User: How can a small binder grip a helical surface where greasy side chains lie among charged and polar ones that are costly to pull out of water? The target is a DUF1631 domain-containing protein from Alteromonadales, possibly just one domain of it.

Target sequence: MTKSLLSKLKLSTRPEKTSENPTLKKREKLLTKLNQQLAMAQSHVAGETHTVFKEKWQKNAETGVQEKIQIPKKVSLWFYLRNNQYFFEVRYGNKPLELSKGNHAIEVGEKENLVSTITTVIEAVVAGELDPLLDKVTSHLSKKK

Starting minibinder, 63 residues: SYEFIRQTGRNMNVRQLARLVRYLERRIREGEADPYARDDLAILQESFVEKKAADAARRHHHH

The predicted pose of the binder on its target:
Amino acid sequence: MTKSLLSKLKLSTRPEKTSENPTLKKREKLLTKLNQQLAMAQSHVAGETHTVFKEKWQKNAETGVQEKIQIPKKVSLWFYLRNNQYFFEVRYGNKPLELSKGNHAIEVGEKENLVSTITTVIEAVVAGELDPLLDKVTSHLSKKK
Amino acid sequence: SYEFIRQTGRNMNVRQLARLVRYLERRIREGEADPYARDDLAILQESFVEKKAADAARRHHHH
Repeated sequence: MTKSLLSKLKLSTRPEKTSENPTLKKREKLLTKLNQQLAMAQSHVAGETHTVFKEKWQKNAETGVQEKIQIPKKVSLWFYLRNNQYFFEVRYGNKPLELSKGNHAIEVGEKENLVSTITTVIEAVVAGELDPLLDKVTSHLSKKK
Repeated sequence: SYEFIRQTGRNMNVRQLARLVRYLERRIREGEADPYARDDLAILQESFVEKKAADAARRHHHH
């Protein structure tokens, strides 16, 4: 038999389309919220108000020109004072994550510990320590593909 | 996307960044790091250097 022409080519499996890592997307979503919570905690400890803004286009009634303005966005706090102690809950999809068996809250203690507590959680997320919890959230949700 | 790690670096001060950088370095050194750790570390090191420079500029102004 003559030499096969296909043998001169580098053959491969059918490549899959590039897709985003689902766990990385959940990590990113959680980090966005944690960064907001950190900023709010920093202001809370300083006795200041932190306001989150979103952009909105508004037409100037006199000129008709569209202009971009900043308006306040309401953000719920993940820390709270109860029984004379602060607690912090890590939330995903508006539900607290079960950080260990039966435990959905972190004991913060004094208000001055809020920033360090939230920073530690952010460090854990960046390091991938919460990925098993994030994977469970997807398996517990009814998602259609 | 690396934008969320950049935002994390922007929201941390120099001390917090140094701690996170050292933590990621340790996890990489000990073989416990996930596949994204080296990229995250590089981004956070850039933020760390930038913030150290800003802190140093403020100290010179207040001499």

Reply: It has to cover nonpolar surface while leaving polar groups with partners or access to water. Every structure and binding outcome here is predicted rather than measured. The starting design has no reliable placement on the target.

User: Suppose it acquires p.Asn11Tyr. Which way would binding move?

Reply: Probably nowhere; the prediction stays flat. In binder helix 1, the new ring rests against target Asn35 and Ala39, but that contact brings no clear advantage over the small amide, so Asn11 stays.

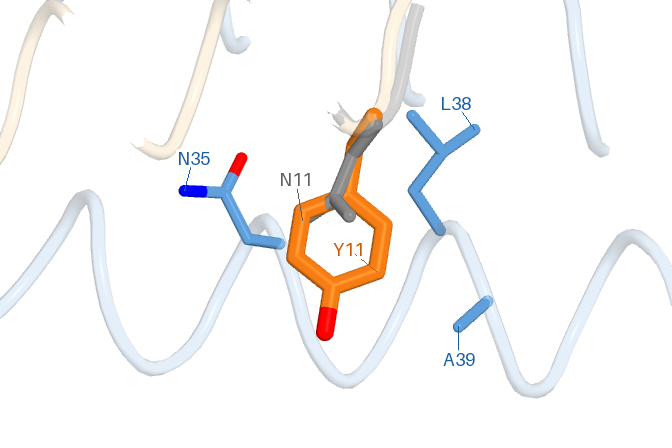
The p.Asn11Tyr swap is shown with the old side chain gray, the new one orange, and target Asn35, Leu38 and Ala39 blue. Only one of the repeated predictions is pictured each time, with dashes for its possible hydrogen bonds; some don't hold up in repeat predictions, and the text doesn't count them.

User: Quick check on p.Thr8Ser: gain, loss, or wash?

Reply: A predicted loss. Serine keeps the hydroxyl at this helix 1 position but drops a methyl group. Neither version docks convincingly, so contacts cannot explain the decline.

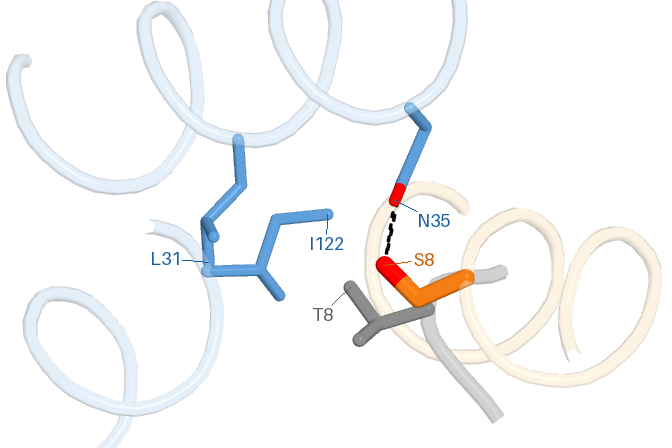
The p.Thr8Ser swap appears with target Leu31, Asn35 and Ile122.

User: Does binding get worse or better with p.Tyr23Lys?

Reply: Neither, by the prediction. Trading a ring in helix 2 for a flexible, positive side chain leaves the binder's placement unresolved.

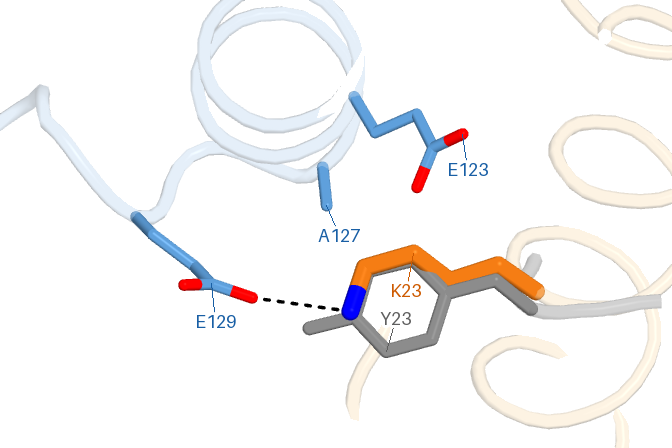
Target Glu123, Ala127 and Glu129 are drawn around p.Tyr23Lys.

User: Does the p.Ile5Leu candidate lose affinity?

Reply: No, predicted affinity is preserved. Leucine in helix 1 meets target Val126, but it is as greasy as isoleucine and offers no clear gain.

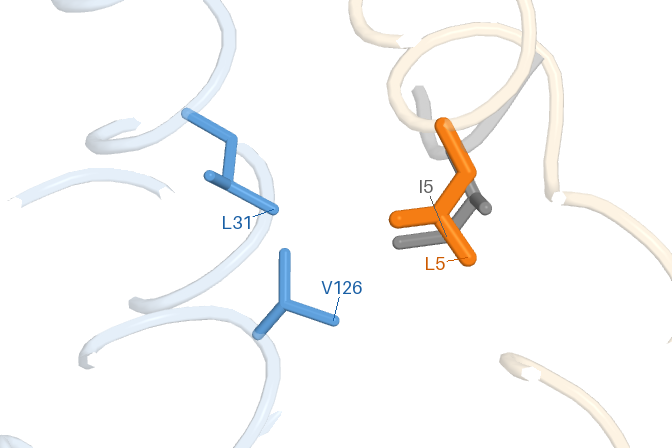
This view shows p.Ile5Leu with target Leu31 and Val126.

User: Will p.Met12Val let the binder engage more strongly?

Reply: No, less strongly in the model. This loop residue becomes shorter and branched. Lost reach might matter, though neither version has a dependable pose to confirm it.

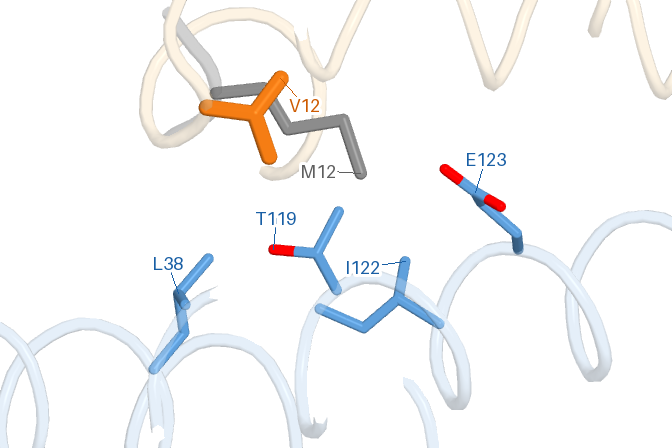
The p.Met12Val swap appears with target Leu38, Thr119, Ile122 and Glu123.

User: If the design takes on p.Asp34Phe, where does binding go?

Reply: It is expected to stay level. Replacing a loop's negative charge with an aromatic ring still yields no settled pose.

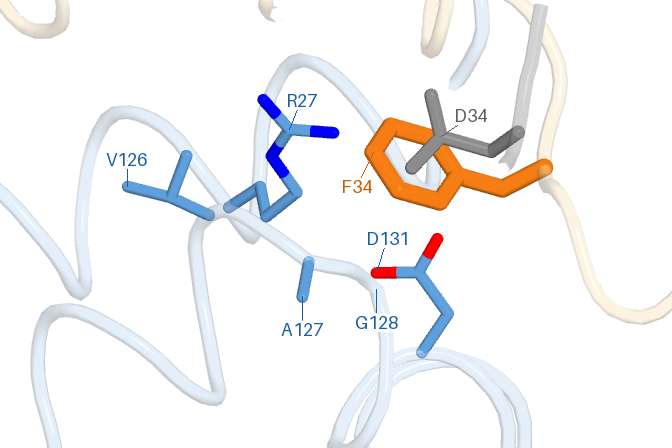
Target Arg27, Val126, Ala127, Gly128 and Asp131 are drawn around p.Asp34Phe.

User: Is p.Leu24Phe a gain, a loss, or a wash?

Reply: A computed loss. The bulkier ring may fit poorly in binder helix 2, but without a trustworthy pose that is conjecture. The start remains the best design so far.

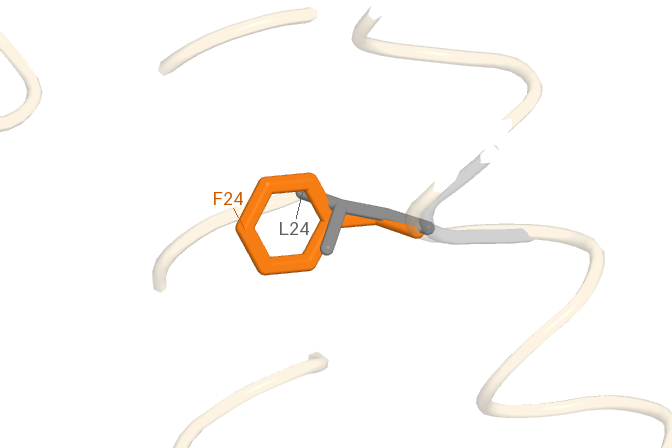
The p.Leu24Phe swap is shown with the old binder laid onto the new pose and no target residue close enough to draw.

User: Is binding worse or better with p.Asp40Tyr?

Reply: Far better, the prediction says. The binder now has a defined placement, with Tyr40 in helix 3 lying against target Val126. A ring can cover that nonpolar side chain, whereas aspartate resists leaving water, which plausibly explains the jump. This candidate becomes the best design so far.

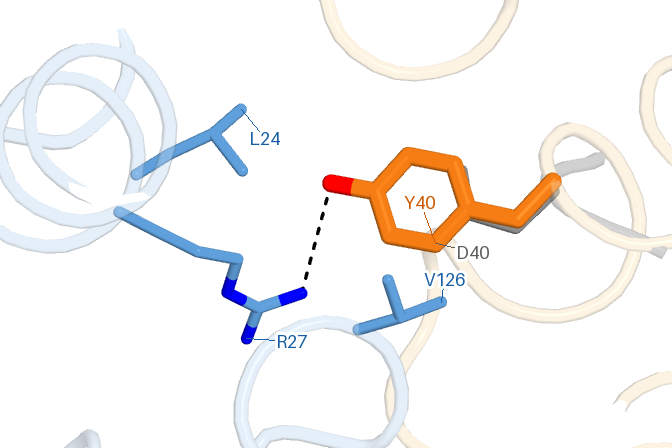
This view shows p.Asp40Tyr with target Leu24, Arg27 and Val126.

User: Does adding p.Phe4Tyr cost affinity?

Reply: No, it gains predicted affinity. Either ring in helix 1 sits against target Glu28 and Leu31, while binder Tyr40 now also reaches target Arg27. The hydroxyl may suit this partly polar patch, though the unchanged local partners leave the cause uncertain. Tyr4 is carried forward with Tyr40.

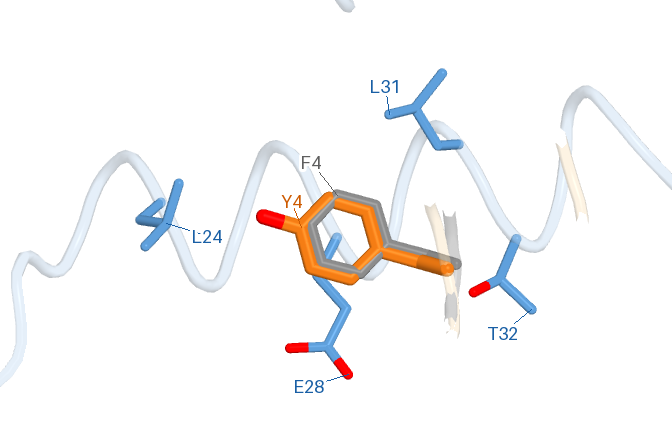
The p.Phe4Tyr swap appears with target Leu24, Glu28, Leu31 and Thr32.

User: Will p.Arg19His make the binder hold more strongly?

Reply: No, about as strongly, as modelled. In helix 2, a salt bridge to target Glu123 becomes a hydrogen bond. The backbone of binder Asn11 gains a hydrogen bond to target Gln42, while Tyr36 loses one to target Asn21 and Tyr40 leaves target Arg27. These shifts may cancel, and Arg19 stays.

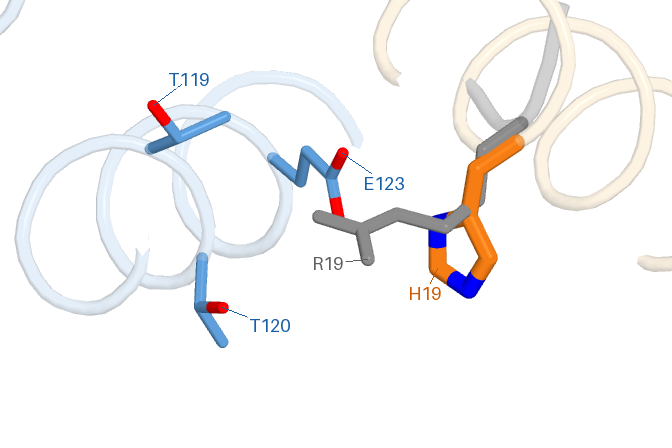
Target Thr119, Thr120 and Glu123 are drawn around p.Arg19His.

User: If the best design so far acquires p.Tyr4Met, which way does binding move?

Reply: Downward, in the prediction. Methionine still meets target Glu28 and Leu31 and adds Thr32, and the backbone of binder Ser1 hydrogen-bonds to that glutamate. The added contacts do not explain a loss; perhaps a rigid ring fits better than a flexible chain.

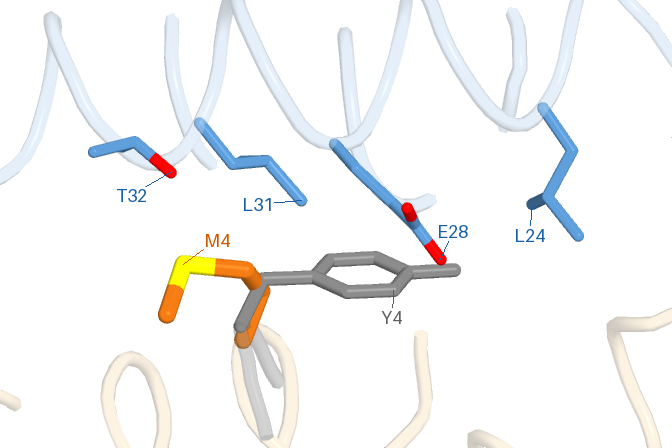
This view shows p.Tyr4Met with target Leu24, Glu28, Leu31 and Thr32.

User: Gain, loss, or wash for p.Arg29Lys?

Reply: A predicted wash. Both side chains are positive, and neither makes lasting contact with the target from this spot in helix 2.

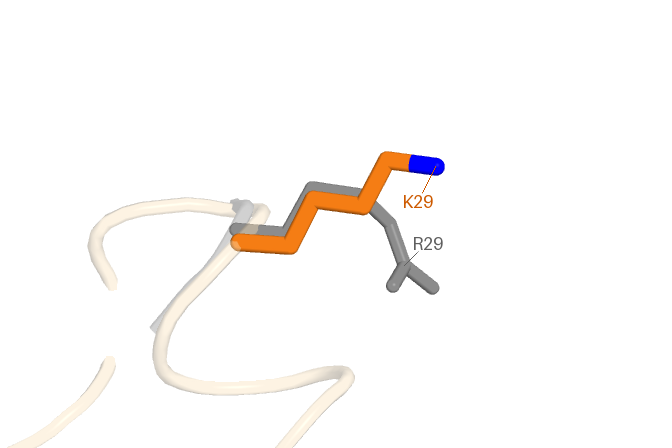
The p.Arg29Lys swap is shown with no target residue near enough to draw.

User: Can you tell me whether p.Tyr36Met makes binding worse or better?

Reply: Most likely neither, as computed. This helix 3 residue gives up its hydrogen bond and packing with target Asn21 but still leans on target Leu24, suggesting that the asparagine contact is dispensable. Tyr36 is retained.

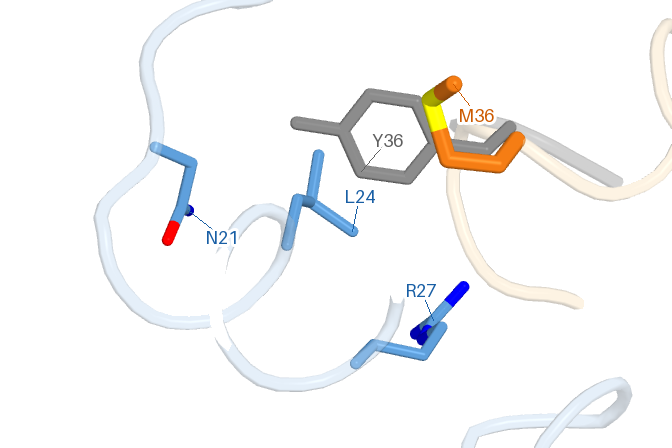
Target Asn21, Leu24 and Arg27 are drawn around p.Tyr36Met.

User: Does the binder lose affinity with p.Arg27Tyr?

Reply: Yes, predicted affinity falls sharply. Binder Arg27, in helix 2, only grazes target Ala127 and Glu129, whereas tyrosine presses on Ala127. Binder Ile5 loses target Val126, and binder Leu24 loses Ala127. The ring may shift the binder unfavorably, even though its Asn11 gains hydrogen bonds to target Asn35 and Gln42 and its Asp34 moves away from the like charge of target Asp131.

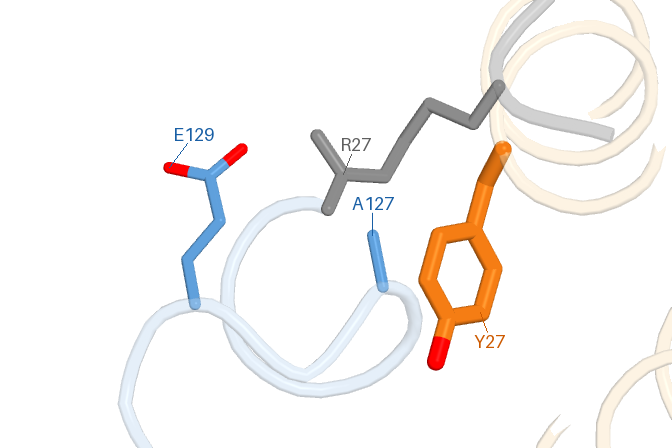
The binder's p.Arg27Tyr swap appears with target Ala127 and Glu129.

User: Will p.Tyr23Ile strengthen engagement?

Reply: No, modelled strength is about the same. Binder Tyr23 contacts target Ala127 and hydrogen-bonds to Glu129; isoleucine meets target Glu123 instead. The changes at binder Ile5, Leu24 and Asn11 seen with p.Arg27Tyr recur, so they alone cannot explain that candidate's drop. Tyr23 stays, though it seems replaceable.

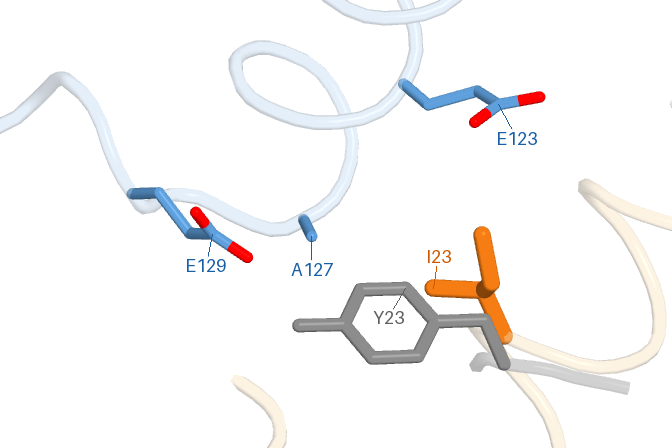
This view shows p.Tyr23Ile with target Glu123, Ala127 and Glu129.

User: Supposing p.Thr8Asp goes in, which direction does binding take?

Reply: Steeply downward, by the prediction. Both residues hydrogen-bond to target Asn35, but aspartate also brings a charge against nonpolar target Ile122, probably at a cost in lost hydration. Since serine also fares worse, threonine's methyl-bearing shape may matter beyond its hydrogen bond.

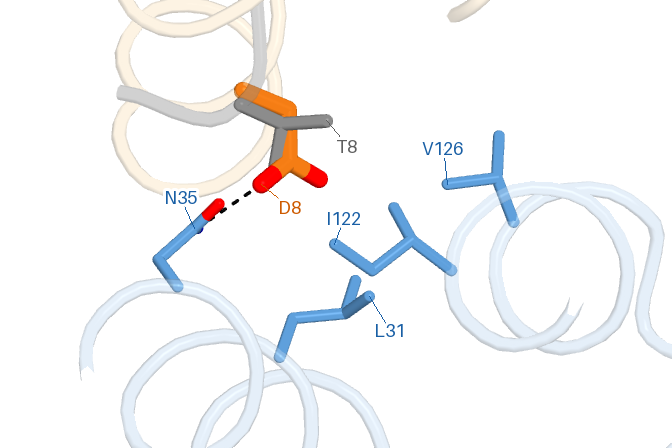
Target Leu31, Asn35, Ile122 and Val126 are drawn around p.Thr8Asp.

User: Quick check on p.Leu20Lys: gain, loss, or wash?

Reply: A large predicted loss. Leu20 in binder helix 2 nestles against target Glu123 and Val126, and with lysine the binder no longer docks reliably. Despite the nearby glutamate, this spot seems to need nonpolar packing more than an opposite charge.

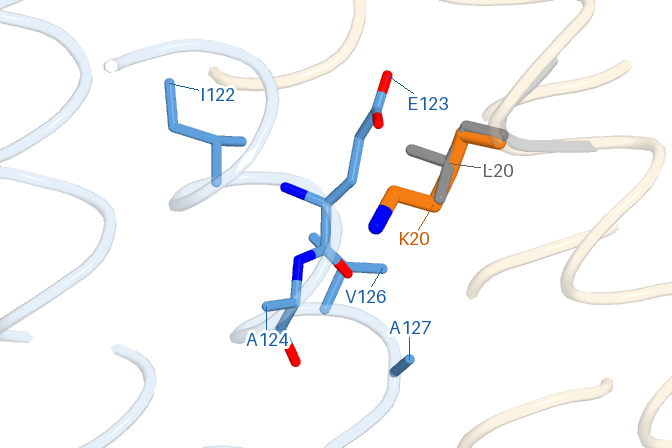
The p.Leu20Lys variant is laid onto the earlier design's pose, with target Ile122, Glu123, Ala124, Val126 and Ala127.

User: Does p.Met12Phe leave binding worse or better?

Reply: Better, as modelled. Methionine only brushes target Thr119, Ile122 and Glu123, while phenylalanine settles against them and Leu38. Binder Asn11 gains a hydrogen bond to the backbone of target Asn35, though binder Leu24 loses target Ala127. Together with valine's decline, this suggests a space that rewards a large nonpolar group. Phe12 joins the best design so far.

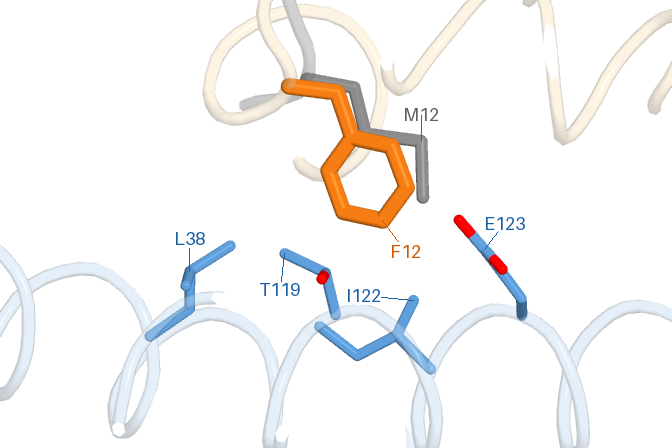
The p.Met12Phe swap appears with target Leu38, Thr119, Ile122 and Glu123.

User: Does the p.Asp39Glu candidate lose affinity?

Reply: No, affinity is expected to hold. Neither acid keeps steady contact with the target from helix 3, and the swap is not adopted.

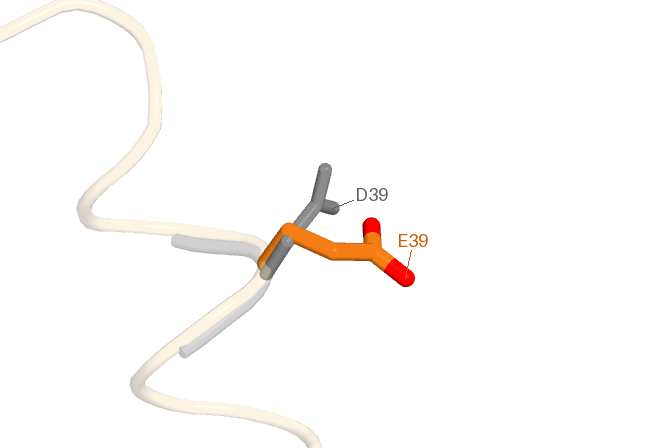
The p.Asp39Glu swap is shown with no target residue within drawing range.

User: Which design is best overall, and what does this target want?

Reply: The best carries p.Phe4Tyr/p.Met12Phe/p.Asp40Tyr. It is predicted to bind far better than the start, with a confidently modelled interface.

Its sequence: SYEYIRQTGRNFNVRQLARLVRYLERRIREGEADPYARDYLAILQESFVEKKAADAARRHHHH

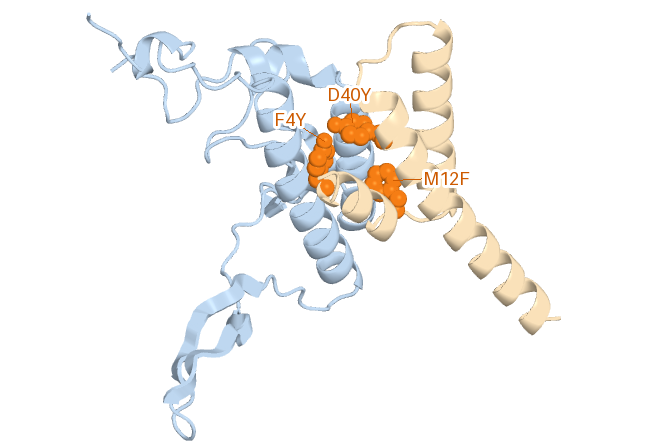
The whole final complex shows the target in pale blue and the binder in pale orange, with side chains that differ from the start as orange spheres.

The predictions favor aromatic cover over the target's nonpolar patches: binder Tyr40 on target Val126, with a hydrogen bond to target Arg27; Tyr4 on target Leu31 and Glu28; and Phe12 against target Leu38 and Ile122. They also favor keeping nonpolar Leu20 beside target Val126, neutral Thr8 hydrogen-bonded to target Asn35, and arginine over tyrosine at binder position 27.

Binder Arg19, Tyr23 and Tyr36 touch the target too, but tolerate the swaps tried. The things to avoid, by these predictions, are charge at binder positions 8, 20 and 40, a smaller side chain at 8 or 12, and a flexible chain in place of the ring at 4.